# Minibinder design against a TfoX/Sxy family protein

Target, a TfoX/Sxy family protein from Pseudomonadota: MLVSVDYLAYVIEQLASLGHVSSRRMFGGVGLYADGLFFAILDGDSLYFKTDASNRGDYEQRGSKPFCPFPDKPTMVMNYHDVPADLLDEADELCCWARKSVAVAWAASKKKSATPRRKKSTPAVPSKKVSKKVSKKRLKRS

Starting binder, a helical miniprotein of 64 residues: SLFAEIERLMRELPPEEGARRALEAWERERRRLEARGDDSEENRRDRQAVKEAGWFLLMLIEAQ

Folding the sequences together gives this model.
Amino acid sequence: MLVSVDYLAYVIEQLASLGHVSSRRMFGGVGLYADGLFFAILDGDSLYFKTDASNRGDYEQRGSKPFCPFPDKPTMVMNYHDVPADLLDEADELCCWARKSVAVAWAASKKKSATPRRKKSTPAVPSKKVSKKVSKKRLKRS
Amino acid sequence: SLFAEIERLMRELPPEEGARRALEAWERERRRLEARGDDSEENRRDRQAVKEAGWFLLMLIEAQ
Repeated sequence: MLVSVDYLAYVIEQLASLGHVSSRRMFGGVGLYADGLFFAILDGDSLYFKTDASNRGDYEQRGSKPFCPFPDKPTMVMNYHDVPADLLDEADELCCWARKSVAVAWAASKKKSATPRRKKSTPAVPSKKVSKKVSKKRLKRS
Repeated sequence: SLFAEIERLMRELPPEEGARRALEAWERERRRLEARGDDSEENRRDRQAVKEAGWFLLMLIEAQ
């Protein structure tokens, strides 16, 4: 089911106090970005916000379910949760929840930094004990 | 299937290359279905399957 133009426009309107929000068609729905951070999905008539351990509880307390776009694979869920329908019409509260999802997206982007600064040096001697301490890199692995 | 091809690419290749190749596979199938351009039930089911495969790809990218 396609995301209607009117629904997309209403969601963007309700999020106006978030600041600059852009939308992009992606896959079979619409993705929403704030300051380049992907924080929300529109699929059909539904809105989903990005979640992690920091904000998931708010959704669970309201009985919201994780986004699962796979009818034949109900255990394959994504880290997005259905926004309660009554929240959509409450723009101030909706934006409060949206800001948390933007923060989740920001935190995720920090973990995906893949190119730590590395001082160029001669190749390290391959041994169990290296005289030069290895600086910790925060490269996220899949 | 497209779903299986996406899963294999993301599993077997380095994250950036896997995502690039999987996105190309997804785009190829999406374009194929757009070229058909009909409103048949078969085409609607195929478009739905491509939509699901796209969300699956997003899920795998975010799990990296």

The site centers on the target's hydrophobic residues Phe27, Phe38, Ile41, Phe67, Phe70, Met76 and Met78, spread over strands and loops. Polar groups on Asp43, Lys50, Tyr80 and Lys112 border them. The binder's third helix lies across this surface, while its first helix reaches target Phe70 and its second reaches target Phe27.

All structures and binding changes here come from computation, not from laboratory measurement. Each step modifies the best design so far and is compared with it.

## Step 1: M59R

Binder Met59, on the third helix, packs against target Met76 and Met78. With arginine there, predicted affinity increases, and the mutation is kept. Arg59 retains both contacts and adds a hydrogen bond to the backbone of target Val77. Its long stem probably stands in for methionine while its tip supplies a hydrogen bond donor.

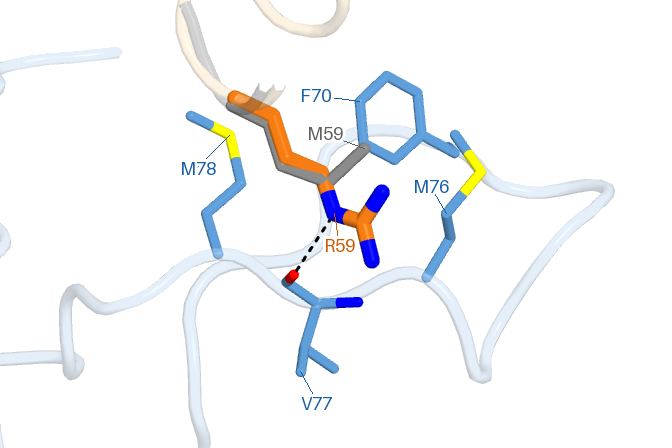
M59R beside target Phe70, Met76, Val77 and Met78, with the old side chain gray, the new one orange and target residues blue. The close-ups each come from a single predicted structure, whose polar contacts are dashed; only those that persist from model to model count as bonds in the text.

## Step 2: R59D

Binder Arg59 lies against target Met76 and Met78 and bonds to the Val77 backbone. Aspartate is predicted to impair binding severely, so arginine stays. The variant cannot be placed reliably on the target. A short carboxylate would likely cover the methionines poorly, and it cannot donate a hydrogen bond to a backbone carbonyl.

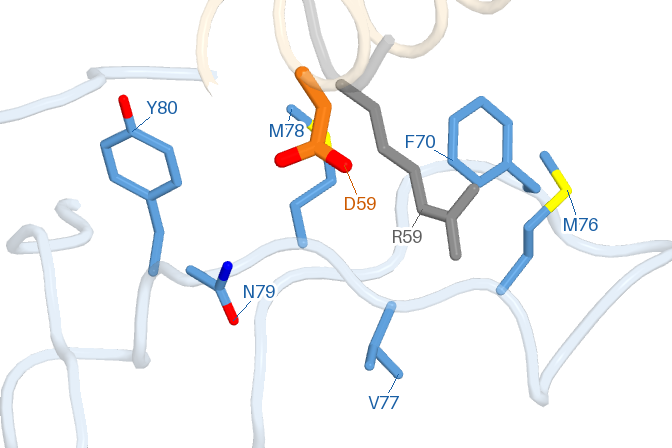
R59D, laid onto the earlier design's pose, near target Met76, Val77 and Met78.

## Step 3: W26Y

Binder Trp26, on the second helix, rests against target Phe27. The tyrosine variant outperforms it in silico and becomes the best design so far. Tyr26 meets the same phenylalanine, so the contacts do not explain the gain, though the smaller ring may fit more easily.

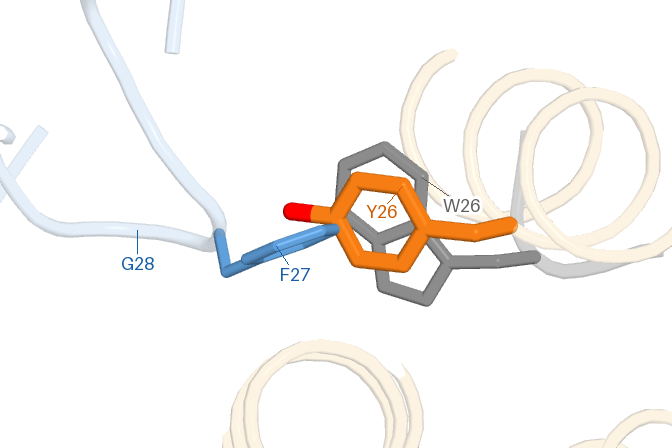
W26Y beside target Phe27 and Gly28.

## Step 4: L57W

Binder Leu57 contacts target Phe27 from the third helix. Tryptophan here is computed to be highly unfavorable and is dropped. Trp57 still reaches Phe27, but the binder shifts, bringing its Lys51 against target Phe27 and its Trp55 against target Met78. The bulky ring may be hard to accommodate among the present neighbors.

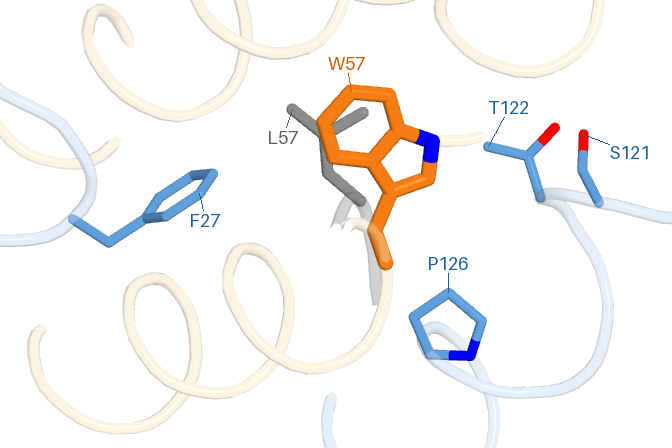
L57W near target Phe27, Ser121, Thr122 and Pro126, with the old binder laid onto the new pose.

## Step 5: K51Y

Binder Lys51, on the third helix, touches target Gly28 and forms a salt bridge with Asp43. With tyrosine, predicted affinity is essentially unchanged, and lysine stays. In a shifted pose, Tyr51 hydrogen-bonds to target Asp43 and packs against it, Met1, Gly28 and Pro69. These contacts may roughly offset the lost charge pair.

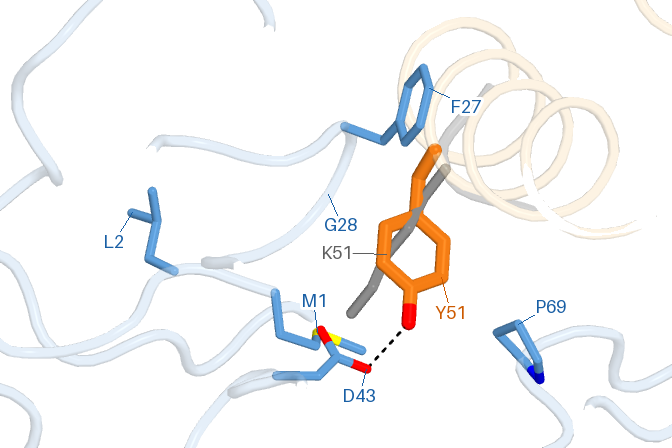
K51Y among target Met1, Gly28, Asp43 and Pro69.

## Step 6: P15M and E52H

Binder Pro15, on the second helix, has no lasting target contact, and Glu52, on the third, only grazes target Pro69, Phe70 and Pro71. Predicted affinity decreases sharply, and both mutations are discarded. His52 bonds to the target's Pro69 backbone and packs against Pro71, while Met15 stays off the interface. These contacts do not account for the loss; removing the proline could disturb the binder's own fold.

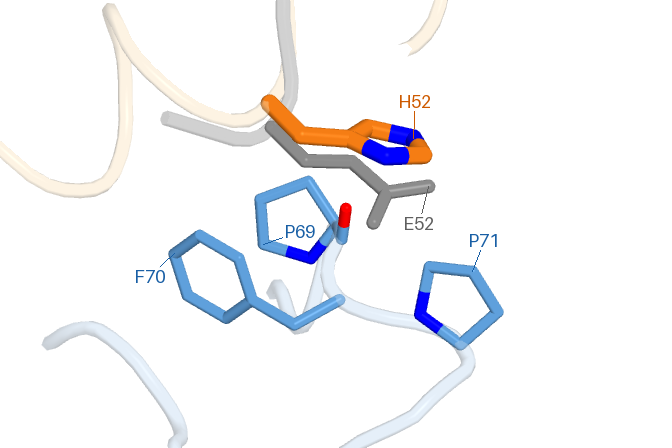
E52H beside target Pro69, Phe70 and Pro71.

## Step 7: R59Y and E62Y

Binder Arg59 engages target Met76, Val77 and Met78. One turn along, Glu62 forms a salt bridge with target Lys50 and both packs against and hydrogen-bonds to Tyr80. The double mutant underperforms badly in silico and is set aside. No reliable pose emerges. Tyrosine offers neither arginine's flexibility nor glutamate's charge, but the two effects cannot be separated.

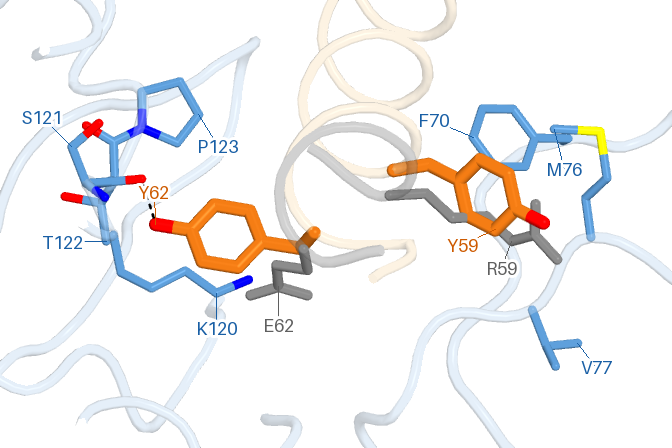
R59Y and E62Y with target Phe70, Met76, Val77 and Lys120 through Pro123.

## Step 8: E12T, K51Y and L57W

Binder Glu12, on the first helix, is off the interface; Lys51 meets target Gly28 and Asp43, and Leu57 meets Phe27. The combination is predicted to impair binding greatly and is not kept. Tyr51 again bonds to target Asp43, Trp57 touches Phe27 and Pro123, and Thr12 makes no steady contact. Given steps 4 and 5, L57W is the likeliest cause, although E12T is untested alone.

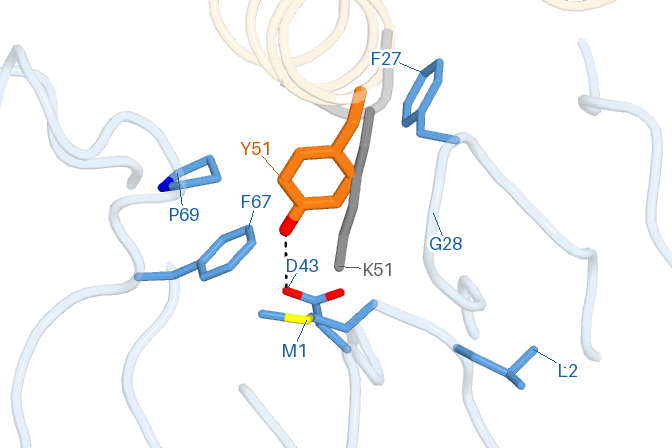
K51Y with target Gly28, Asp43 and Pro69.

## Step 9: E16Q

Binder Glu16, on the second helix, touches Lys119 in the target's basic tail. Glutamine leaves predicted affinity about level, and glutamate stays. Gln16 has no steady partner, which suggests that this peripheral contact contributes little.

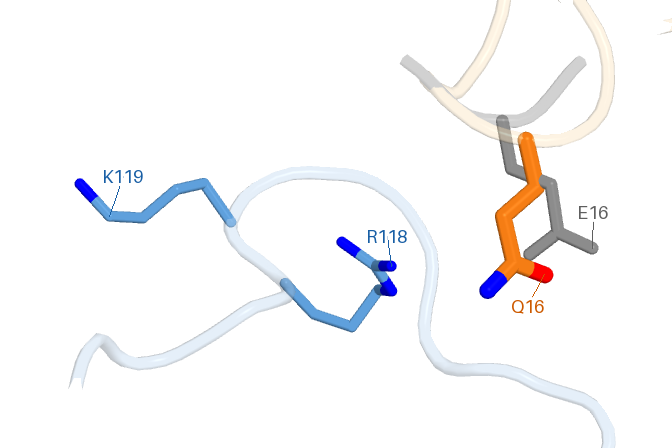
E16Q near target Arg118 and Lys119.

## Step 10: L23W, F56L and L57W

Binder Leu23, on the second helix, and Leu57 both contact target Phe27, while Phe56 lies against target Phe70 and Met76. Together the mutations are computed to be favorable, and all three are carried forward.

The pose shifts: Trp23 packs against target Phe27, Trp57 only brushes it, and Leu56 keeps Phe70. Binder Phe3 now reaches target Lys73 and Met76, and binder Lys51 reaches Phe27. The new neighbors may let the helices settle in a way that tolerates Trp57, but no single mutation can be credited.

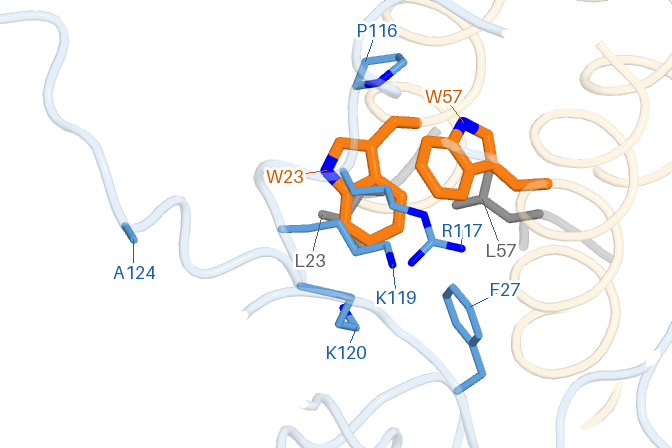
L23W and L57W with target Phe27, Pro116, Arg117 and Ala124.

## Step 11: A19L, E52M and E62I

Binder Ala19, on the second helix, is away from the target; Glu52 touches target Phe70, and Glu62 pairs with Lys50 and Tyr80. Predicted affinity decreases steeply, and the set is rejected. No dependable pose is found. Isoleucine cannot replace the polar bonds of Glu62, a plausible cause, though the other mutations may contribute.

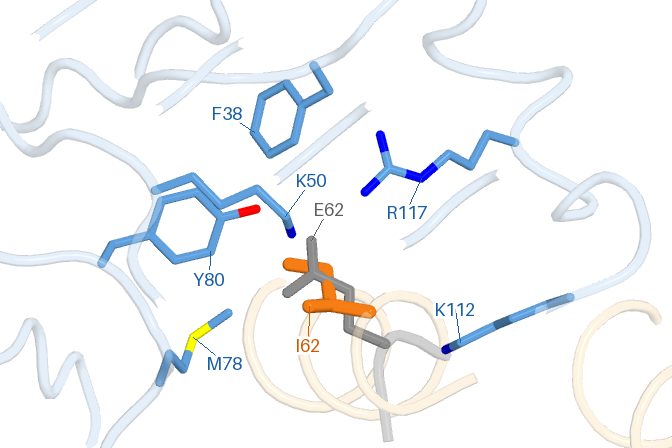
E62I, laid onto the earlier design's pose, near target Phe38, Lys50 and Tyr80.

## Step 12: E27R, G54F and R59H

Binder Glu27 has no steady target contact, and Gly54, on the third helix, skims target Phe27. Binder Arg59 now touches target Phe70 as well as Met76, Val77 and Met78. This variant underperforms by a wide margin in silico and is dropped.

Arg27 stays off the interface, Phe54 reaches target Met26, and His59 keeps the methionines but loses Phe70 and the Val77 bond. The binder moves, and its Trp23 and Lys51 leave target Phe27 as its Arg30 and Arg47 arrive. Added bulk at 54 and shorter reach at 59 could both be responsible.

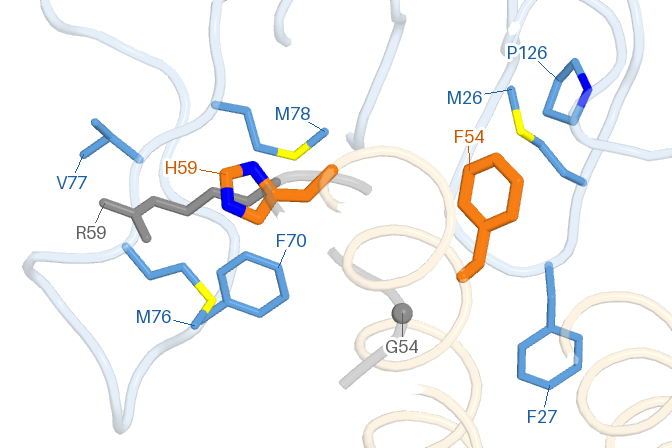
G54F and R59H with target Met26, Phe27, Met76, Val77 and Met78.

## Step 13: A19V, Y26W and R59K

Binder Ala19 is off the interface, Tyr26 rests on target Phe27, and Arg59 spans target Phe70, Met76, Val77 and Met78. The trio is computed to be strongly unfavorable and is discarded.

Val19 makes no steady contact, and Trp26 still meets target Phe27. Lys59 keeps the methionines and the Val77 bond but loses Phe70. As the pose shifts, binder Trp55 loses a hydrogen bond to the target's Phe27 backbone. Undoing step 3 probably contributes, and keeping the Val77 bond is evidently not enough to rescue the design.

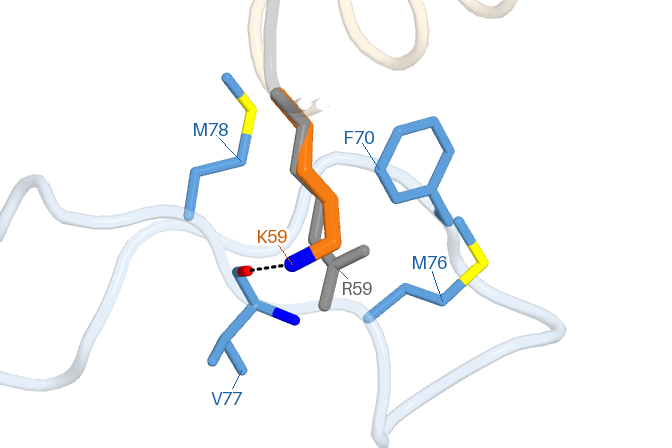
R59K beside target Phe70, Met76, Val77 and Met78.

## Step 14: E52D

Binder Glu52 packs against target Phe70. Shortening it to aspartate is predicted to impair binding, so glutamate stays. Asp52 keeps that contact, but in a shifted pose its carboxylate lies close to target Asp72. Repulsion between these like charges is a likely reason.

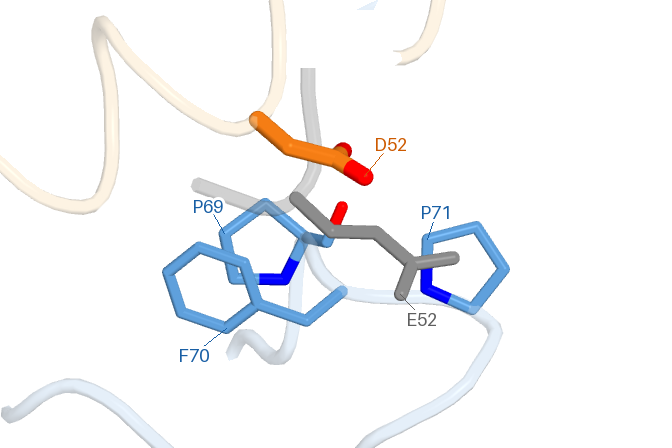
E52D beside target Pro69, Phe70 and Pro71.

## Step 15: R59Y, E62M and A63N

Binder Arg59 covers target Phe70 and Met76 through Met78, Glu62 bonds to target Lys50 and Tyr80, and Ala63 has no steady partner. Predicted affinity decreases markedly, and none of the mutations is kept.

Tyr59 touches only target Phe70 and Met76, Met62 moves onto Phe38, and Asn63 stays off the interface. Binder Ile61 also loses its backbone hydrogen bond to target Lys112. Hydrophobic packing appears to be a poor substitute for the polar bonds at this end of the helix.

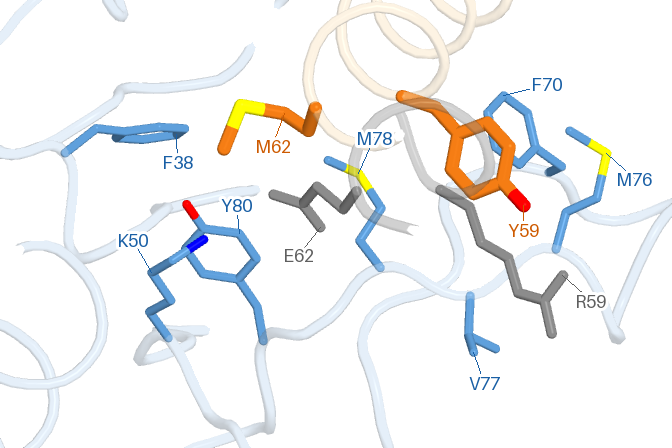
R59Y and E62M with target Phe38, Lys50, Phe70, Met76 and Tyr80.

## Step 16: W23R and L33V

On the binder's second helix, Trp23 packs against target Phe27, while Leu33 is off the interface. The pair is computed to be unfavorable and is dropped. Neither new residue holds a target contact, the pose shifts, and hydrogen bonds from binder Trp55 to target Phe27 and binder Ile61 to target Lys112 disappear. Losing the aromatic packing at 23 is the more direct explanation, though it is not isolated.

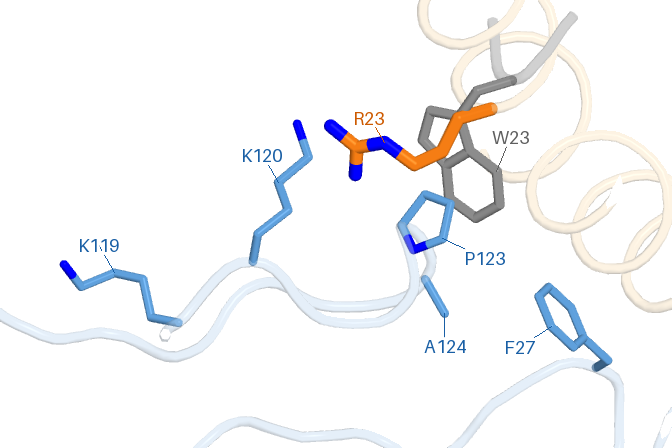
W23R near target Phe27, Pro123 and Ala124.

## Step 17: E62G

Binder Glu62 holds its salt bridge to target Lys50 and its hydrogen bond to Tyr80. Glycine is predicted to impair binding severely, so glutamate remains. The binder shifts, and Gly62 merely grazes target Lys112. This single mutation supports the view that the carboxylate anchors the helix, though glycine may also loosen the helix itself.

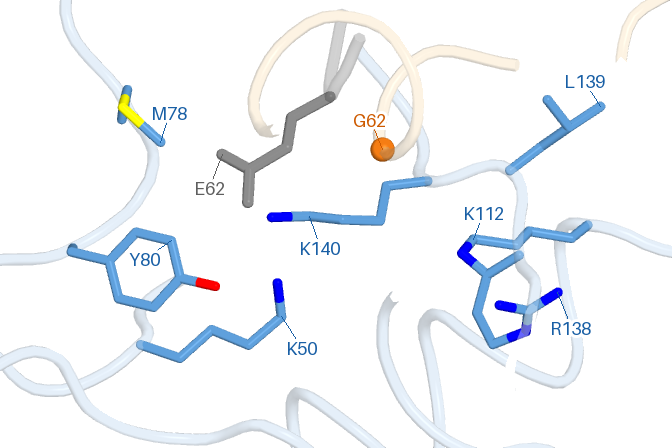
E62G near target Lys50, Tyr80 and Lys112.

## Step 18: L33V and K51Y

Binder Leu33 has no steady target contact, and Lys51 touches target Phe27 and pairs with Asp43. This variant outperforms the best design so far in silico, and both mutations are kept.

Tyr51 hydrogen-bonds to target Asp43 and packs against it and Pro69, while Val33 stays off the interface. Binder Glu52 gains target Pro71, and binder Trp55 loses its bond to the Phe27 backbone. K51Y was neutral in step 5, so the gain may depend on L33V or on the mutations from step 10.

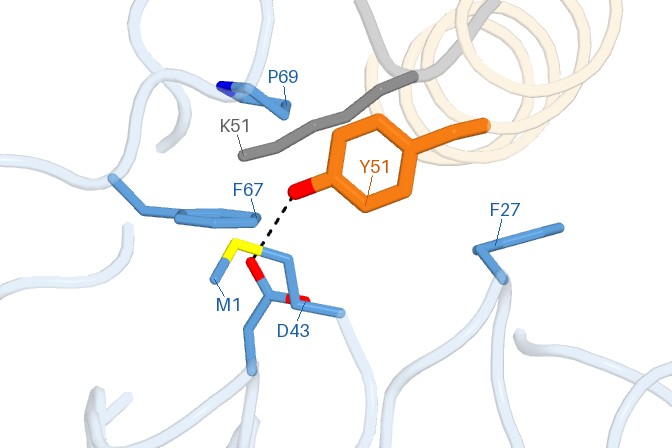
K51Y with target Phe27, Asp43, Phe67 and Pro69.

## The resulting design

The best design overall is that of step 18: SLFAEIERLMRELPPEEGARRAWEAYERERRRVEARGDDSEENRRDRQAVYEAGWLWLRLIEAQ

It carries L23W, W26Y, L33V, K51Y, F56L, L57W and M59R. Its modelled interface is confident, and its predicted affinity is far above that of the starting binder.

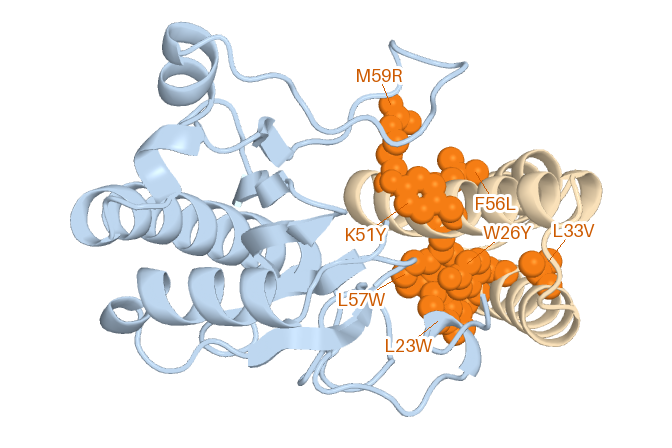
The whole final complex, with the target pale blue, the binder pale orange and side chains that differ from the start as orange spheres.

## What this target wants from a binder

The predictions favor a helix with a hydrophobic center and polar anchors on either side. Binder Trp55 spans target Met26, Phe27, Ile41, Phe67, Pro69, Phe70 and Met78, and binder Leu58 covers Phe27, Phe38 and Met78. Neither is mutated here, so their role is inferred from contacts. Binder Trp23 and Tyr26 add aromatic packing on target Phe27, while binder Phe3 and Leu56 meet target Phe70.

The clearest preferences are arginine at binder position 59, lying along the target's methionines and bonding to the Val77 backbone, and glutamate at 62, pairing with target Lys50 and Tyr80. Every variant that replaces either fares far worse in silico. Binder position 51 suits a hydrogen bond donor for target Asp43, with tyrosine preferred in the final context.

The predictions argue against aspartate at binder position 59, against aspartate at 52 near target Asp72, and against removing the carboxylate at 62. Tryptophan at 57 is best avoided on its own, as it is favored only alongside L23W and F56L.